# A nanobody against TonB, edit by edit

The target is TonB from Chromatiaceae, possibly just one domain of it. In Gram-negative bacteria, TonB passes energy to outer-membrane transporters.

Target sequence: MHAGTTPSKRTESRTEQTGVDRPARPIAGNPPPRYPRRARRQGVEGRVLIRVVVGADGRVGATTLIESSGHRLLDDAALRAVARWRFAPAWQAGRAVAAQLTVPVIFRLESG

The site spans a helical face, neighbouring strands and nearby loops. The binder is a 116-residue nanobody, and both chains are numbered sequentially rather than by an antibody scheme.

Starting binder: QVQLQESGGGLVQAGGSLRLSCVASGRTFSNYWMVWFRQAPGKERKFVAAIRGGSTLYAESVKGRFTISRDNAKNTVHLQMNSLKPEDTAVYYCHSARGNLKLVYWGKGTQVTVSS

Co-folded model of the target and the binder:
Amino acid sequence: MHAGTTPSKRTESRTEQTGVDRPARPIAGNPPPRYPRRARRQGVEGRVLIRVVVGADGRVGATTLIESSGHRLLDDAALRAVARWRFAPAWQAGRAVAAQLTVPVIFRLESG
Amino acid sequence: QVQLQESGGGLVQAGGSLRLSCVASGRTFSNYWMVWFRQAPGKERKFVAAIRGGSTLYAESVKGRFTISRDNAKNTVHLQMNSLKPEDTAVYYCHSARGNLKLVYWGKGTQVTVSS
Repeated sequence: MHAGTTPSKRTESRTEQTGVDRPARPIAGNPPPRYPRRARRQGVEGRVLIRVVVGADGRVGATTLIESSGHRLLDDAALRAVARWRFAPAWQAGRAVAAQLTVPVIFRLESG
Repeated sequence: QVQLQESGGGLVQAGGSLRLSCVASGRTFSNYWMVWFRQAPGKERKFVAAIRGGSTLYAESVKGRFTISRDNAKNTVHLQMNSLKPEDTAVYYCHSARGNLKLVYWGKGTQVTVSS
């Protein structure tokens, strides 16, 4: 079960592991991306896929856009938020190790 | 205004070594993670190594064989690749990002081919 649950950005994605025993995962307390005001007013929704390199200390080392939502405002908001997240690090052979994972960020408008 | 240029790729026999360089032009990269990714044909780009200040990160598949370093005076990041295997064959990309699209930079890539 993937533990990175955030209020509006829950992820169920498969972790692409490269020889690690336990994959990196976002922590539960990460704040969700702020929905950009212009995007909300325009009714824009979408999903952003981000490749994240996570260090052994659980900090983000780099973020890379893998798949755009089709909307620059959403992509930018997702990248800014994820860059500040914390992760439980990947583990291999009893040690925390650097690893990459794919993080989906979903922007969905709530009913009224 | 920021540009990344990779060099040092080539053809090498298994067991050999190559040294890749990534020269950054423009303003400061000292506060950024500088990252090497590689992409084999038909595959997604994969993390290889990263450096920021004195901190380094390595993918497990390259740990102990590759060493990332930087030369602050020349604004250059190096990847020393030893004990190369055919599985290391890929285009190697230098990358830097700061968490939004305006601060995402990629080099054009340099081909590394390791023959068995």

At the outset, the binder's framework residues Phe37, Arg45 and Phe47 lie against the target's strands, and its Glu60 meets target Gln92 and Val97. The three CDR loops supply further contacts.

All structures and binding effects here, however plausible, are predictions rather than measurements. Each step edits the best binder so far, called the reference, and is compared with it.

## The CDR loops across the site

Step 1. What follows from changing valine 35 to tyrosine, alanine 97 to isoleucine and glycine 99 to tyrosine? Val35 in CDR1 grazes target Ala62. In CDR3, Ala97 grazes target Thr63, and Gly99 skims target Asp76, Leu79 and Arg80.

Result: The edits are expected to hurt greatly, and no reliable binding arrangement emerges. All three add bulk, so crowding is plausible, though none can be singled out.

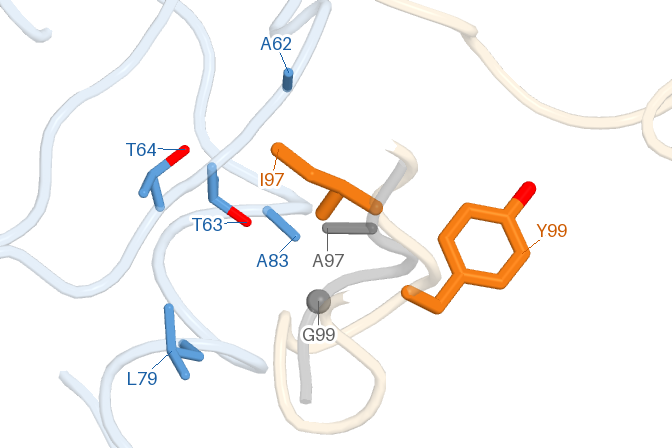
Glycine 99 to tyrosine and alanine 97 to isoleucine, overlaid on the reference pose near target Thr63 and Leu79, with old side chains gray, new ones orange and target residues blue. Throughout, dashed lines are the polar contacts of just the one model drawn; a bond that most other predictions lack is treated as absent in the text.

Step 2. How does the binder fare with leucine 57 to glycine, leucine 101 to tyrosine and lysine 102 to arginine? Leu57 in CDR2 rests on target Gly55 and Ala98. In CDR3, Leu101 leans on target Leu79, and Lys102 brushes target Arg72.

Result: Together they are expected to hurt badly, leaving the binder's placement uncertain. Losing the Leu57 side chain may contribute, but the edits are not separated.

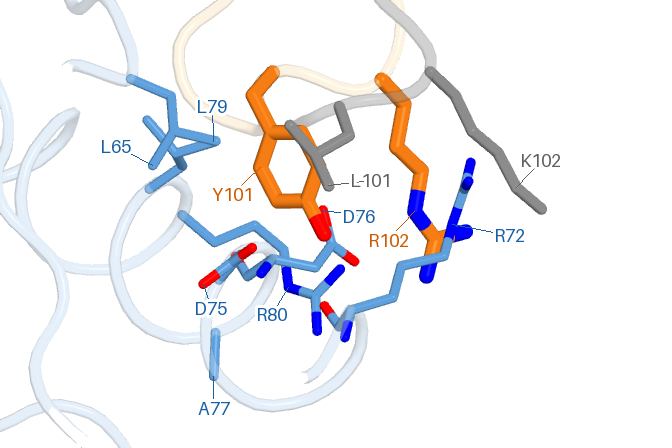
Leucine 101 to tyrosine and lysine 102 to arginine, overlaid on the reference pose near target Arg72, Asp76 and Leu79.

## CDR3 at the helical face

Step 3. What does asparagine 100 to glycine do? This CDR3 asparagine only skims target Asp76, Leu79 and Arg80.

Result: It is expected to help, and this design becomes the reference. Gly100 skims the same residues, while binder Leu101 now also reaches target Arg72. Farther away, binder Glu60 gains a salt bridge to target Arg95, although binder Lys63 comes near that same positive charge. Glycine allows backbone shapes that other residues resist, which may let the loop settle against the helix.

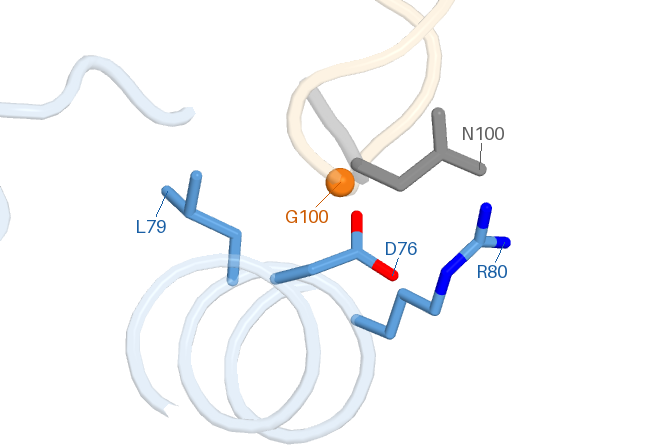
Asparagine 100 to glycine, beside target Asp76, Leu79 and Arg80.

Step 4. What about leucine 101 to serine? The leucine now lies against target Arg72, Asp75, Asp76 and Leu79, with a backbone hydrogen bond to Asp76.

Result: Little change in binding is expected, and the reference stays. Ser101 keeps the Asp75 contact and the backbone bond, and adds a side-chain hydrogen bond to Asp76. Polar bonding may offset the lost packing, or this side chain may simply matter little.

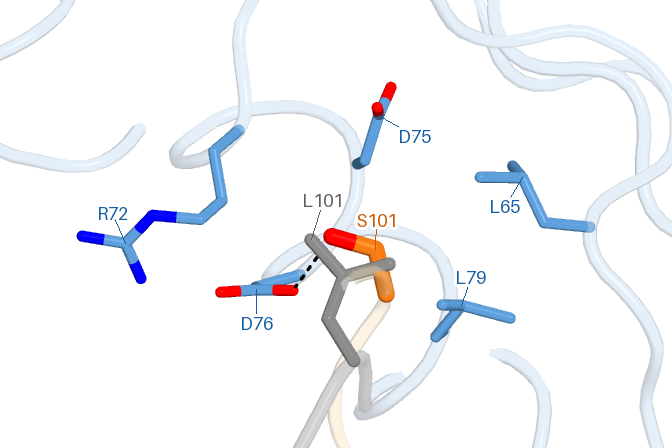
Leucine 101 to serine, among target Arg72, Asp75, Asp76 and Leu79.

## CDR1 and CDR2

Step 5. How does phenylalanine 29 to leucine affect binding? This CDR1 residue has no lasting contact with the target.

Result: The edit is expected to make no real difference and is not kept. Leu29 also stays clear of the target, which probably explains the tolerance.

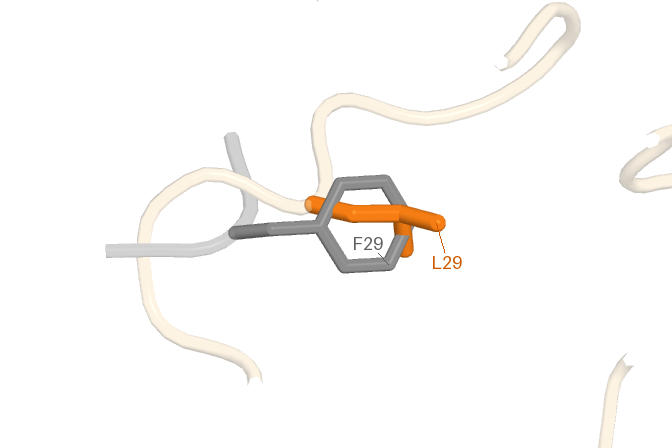
Phenylalanine 29 to leucine, with no target residue near enough to draw.

Step 6. And leucine 57 to glutamate? The leucine covers target Gly55 and Ala98.

Result: This single edit is expected to hurt severely, and the binder finds no dependable position. The patch is largely nonpolar, so a carboxylate would probably give up its surrounding water without gaining a charged partner.

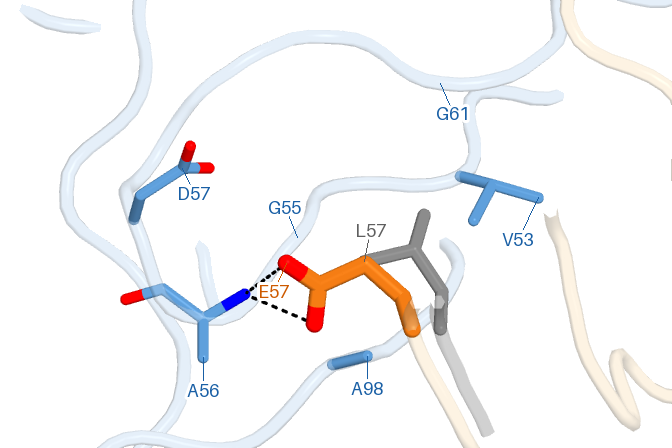
Leucine 57 to glutamate, near target Val53, Gly55, Asp57 and Ala98.

## CDR3 and the surrounding surface

Step 7. What comes of glycine 99 to leucine, glycine 100 to serine and leucine 101 to glutamate? Both glycines lightly touch the target helix around Leu79 and Arg80, while Leu101 sits against target Arg72, Asp75, Asp76 and Leu79.

Result: The combination is expected to hurt heavily. Leu99 and Ser100 make only glancing contacts, and Glu101 makes no stable one. Repulsion from the target's aspartates could be responsible, as could the loss of glycine flexibility.

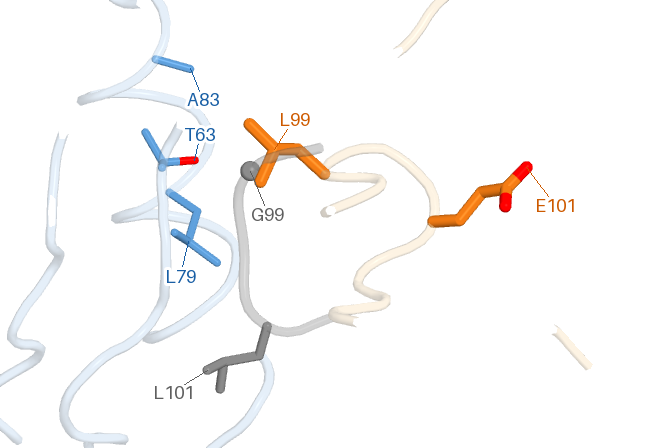
Leucine 101 to glutamate and glycine 99 to leucine, with the old binder overlaid on the new pose near target Thr63, Leu79 and Ala83.

Step 8. What happens with valine 35 to lysine? The valine makes slight contact with target Ala62.

Result: Lysine is expected to hurt a great deal, and no trustworthy complex is predicted. Like the tyrosine in step 1, it is much larger than valine, and it also carries a charge. A lightly touching residue may still occupy a tight space.

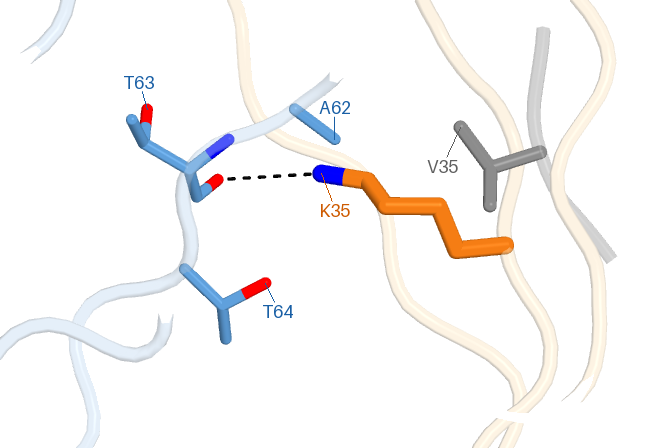
Valine 35 to lysine, near target Ala62, Thr63 and Thr64.

Step 9. What is the effect of leucine 101 to glycine? This removes the side chain lying on target Arg72, Asp75, Asp76 and Leu79.

Result: The edit is expected neither to help nor to hurt, so the reference stands. Gly101 merely brushes Leu79, while binder Trp33 gains contact with target Ala62. Together with step 4, this suggests that the leucine's packing is dispensable.

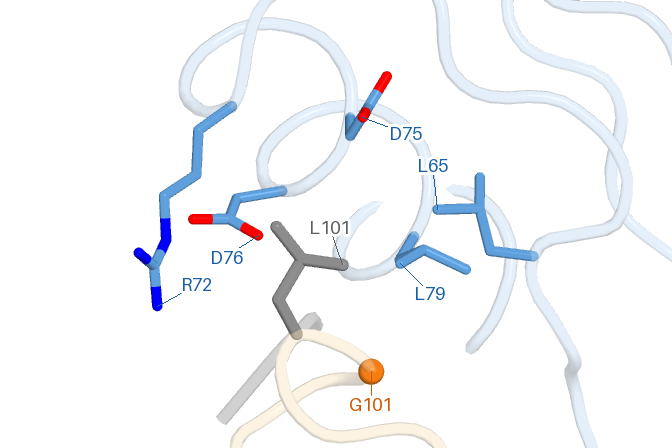
Leucine 101 to glycine, near target Arg72, Asp76 and Leu79.

Step 10. Where do serine 55 to threonine, glycine 100 to aspartate and lysine 102 to tyrosine lead? Ser55 in CDR2 makes no consistent target contact. Gly100 skims target Asp76, Leu79 and Arg80, and Lys102 grazes Asp76.

Result: This set is expected to hurt sharply, with no clear binding position. Adding a negative charge and removing a positive one near Asp76 may be unfavourable, though no edit is isolated.

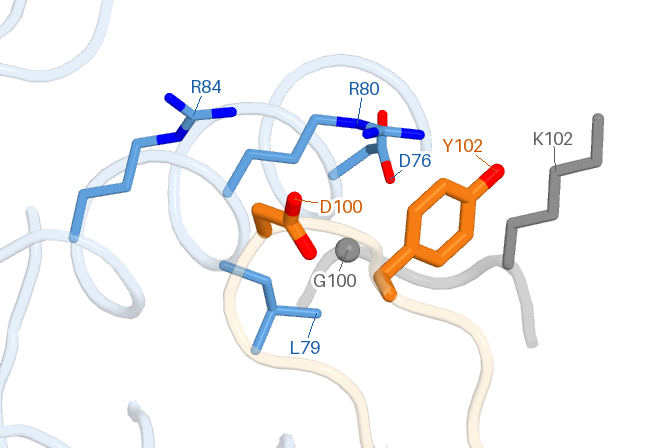
Lysine 102 to tyrosine and glycine 100 to aspartate, overlaid on the reference pose near target Asp76, Leu79 and Arg80.

Step 11. How do tyrosine 58 to leucine, glycine 100 to arginine and leucine 101 to isoleucine work together? Tyr58 in CDR2 brushes target Ala98, while Gly100 and Leu101 sit along the helical face around target Asp76 and Leu79.

Result: They are expected to hurt. Leu58 still brushes Ala98, and Ile101 keeps the backbone bond to Asp76 while resting on target Leu65, Arg72 and Asp76. Arg100 approaches target Arg80, making repulsion between positive charges a possible cause.

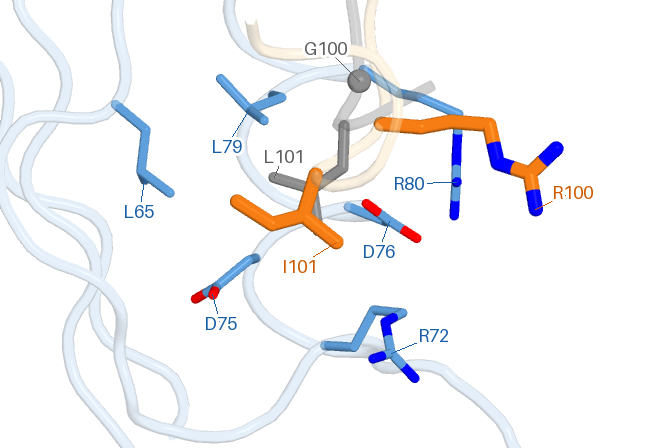
Leucine 101 to isoleucine and glycine 100 to arginine, near target Leu65, Asp76 and Arg80.

## The patch around target Gly61

Step 12. What does tryptophan 33 to glutamate bring? This CDR1 tryptophan lies on target Gly61 and hydrogen-bonds to the backbone of target Val60 and Gly61.

Result: The edit is expected to hurt drastically, and the binder cannot be placed with confidence. Glutamate offers neither a flat ring to cover the glycine nor a donor for backbone carbonyls, which probably explains the loss.

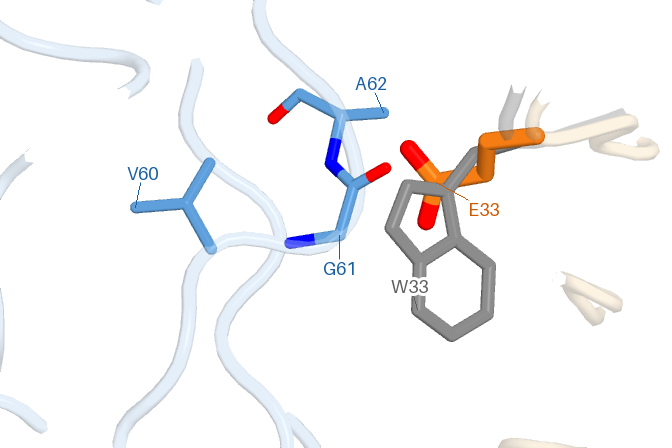
Tryptophan 33 to glutamate, overlaid on the reference pose beside target Val60, Gly61 and Ala62.

Step 13. What of tryptophan 33 to tyrosine, leucine 57 to phenylalanine and alanine 97 to methionine? Trp33 bonds to the target backbone at Val60 and Gly61, Leu57 covers target Gly55 and Ala98, and Ala97 grazes target Thr63.

Result: The trio is expected to hurt greatly. Tyr33 rests on target Gly61 and Ala62 without the hydrogen bonds, Phe57 trades Ala98 for Gly61, and Met97 reaches target Leu79. The new packing apparently fails to replace what is lost, though each edit's share is unknown.

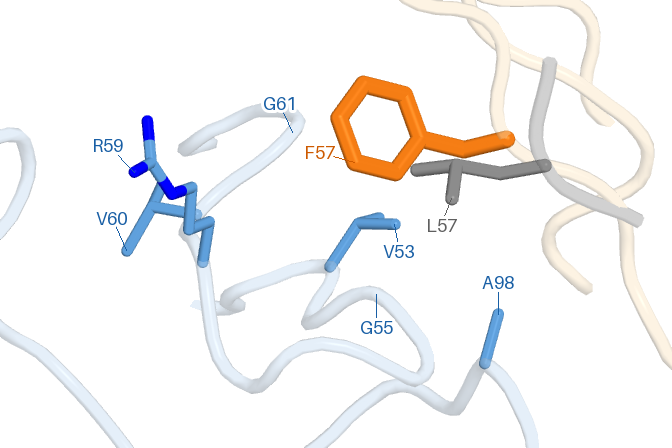
Leucine 57 to phenylalanine, near target Gly55, Gly61 and Ala98.

Step 14. How does tryptophan 33 to phenylalanine fare alone? The tryptophan both covers target Gly61 and bonds to the backbone there.

Result: Phenylalanine is expected to hurt, though less than glutamate. It lies on target Gly61 and Ala62 but cannot form the hydrogen bonds. An aromatic ring seems to do part of the job, with tryptophan's ring NH likely adding to it.

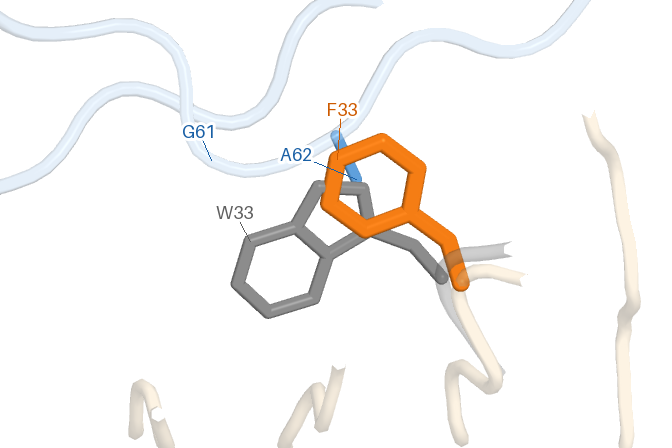
Tryptophan 33 to phenylalanine, with the old binder overlaid on the new pose beside target Gly61 and Ala62.

## CDR3 and CDR2 at the helices and strands

Step 15. What does glycine 100 to aspartate do by itself? The glycine skims target Asp76, Leu79 and Arg80.

Result: Aspartate is expected to hurt. It only grazes Arg80, forming no salt bridge, and binder Leu101 loses target Arg72. Since asparagine also trails glycine, and designs with serine or arginine here fare worse too, this position may prefer having no side chain.

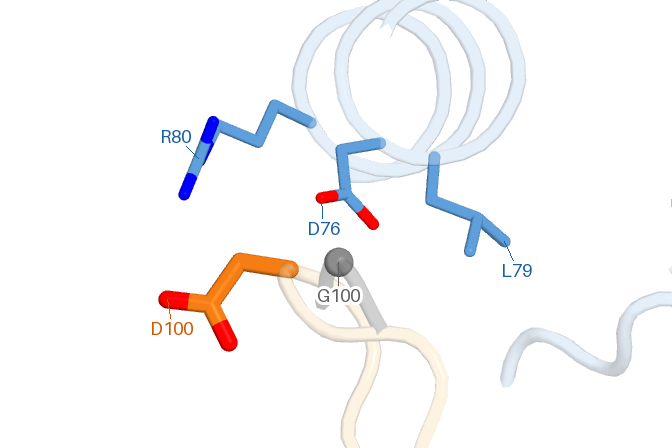
Glycine 100 to aspartate, beside target Asp76, Leu79 and Arg80.

Step 16. What follows from leucine 57 to alanine, alanine 97 to glutamine and leucine 101 to lysine? Leu57 rests on target Gly55 and Ala98, Ala97 grazes target Thr63, and Leu101 lies on the helical face around target Asp76.

Result: These edits are expected to hurt severely, and the complex becomes uncertain. Shrinking residue 57 and enlarging residue 97 echo earlier losses, but neither can be blamed alone.

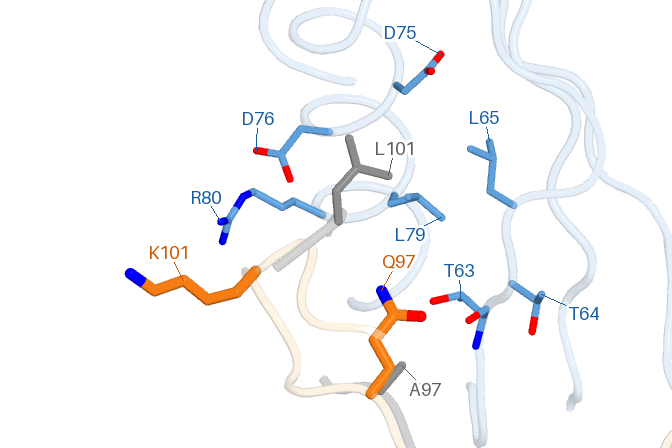
Leucine 101 to lysine and alanine 97 to glutamine, overlaid on the reference pose near target Thr63, Asp76 and Leu79.

Step 17. What comes of alanine 59 to proline, glycine 99 to isoleucine and lysine 102 to arginine? Ala59 in CDR2 has no lasting target contact. Gly99 skims target Leu79, Arg80 and Ala83, and Lys102 grazes target Asp76.

Result: The combination is expected to help greatly and becomes the reference. The binder shifts position, with Pro59 brushing target Ala98 and Ile99 nestling against target Val60 and Ala83. Arg102 lies along target Leu65, Arg72 and Leu79 and forms a salt bridge with Asp76, despite the like charge of Arg72. Binder Leu101 gives up Arg72, Asp75 and its backbone bond to Asp76.

Nonpolar packing and the salt bridge plausibly drive the gain, but no edit earns the credit alone. Arg102 also appears in step 2, and a nonpolar residue 99 in step 7, so context probably matters.

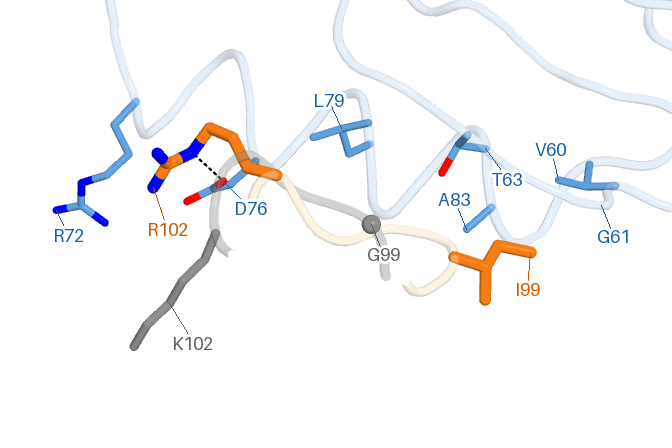
Lysine 102 to arginine and glycine 99 to isoleucine, with the old binder overlaid on the new pose near target Val60, Arg72, Asp76, Leu79 and Ala83.

## What the target wants from a binder

The best design comes from step 17 and carries Pro59, Ile99, Gly100 and Arg102. It is predicted to bind far better than the starting nanobody, with moderate confidence in the modelled interface.

Final binder: QVQLQESGGGLVQAGGSLRLSCVASGRTFSNYWMVWFRQAPGKERKFVAAIRGGSTLYPESVKGRFTISRDNAKNTVHLQMNSLKPEDTAVYYCHSARIGLRLVYWGKGTQVTVSS

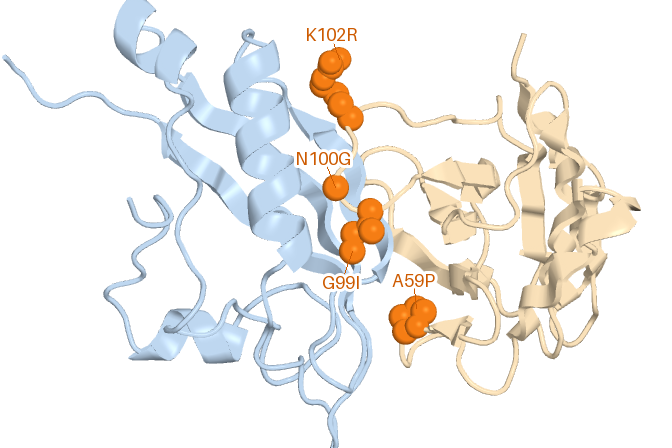
The whole final complex, with the target pale blue, the binder pale orange and side chains that differ from the start as orange spheres.

The predictions favor tryptophan at binder position 33, covering target Gly61 and bonding to its backbone, and leucine at 57 against target Ala98. In CDR3 they favor glycine at 100, whose backbone now bonds to target Thr63. Alongside Pro59, they favor a branched nonpolar Ile99 for target Val60 and Ala83, and a long, positive Arg102 for target Asp76.

Binder Phe37, Arg45, Phe47, Glu60 and His95 also carry the interface, with the aromatic rings on target Arg51 and Val53 and His95 bonding to target Thr64. None is edited, so their preferences remain untested.

Binder position 101 tolerates serine or glycine in the earlier pose, and 29 tolerates leucine. The predictions argue against glutamate at 33 or 57, lysine at 35, and a side chain, especially a charged one, at 100. Enlarging residue 97 also looks risky, although it is only tried alongside other edits.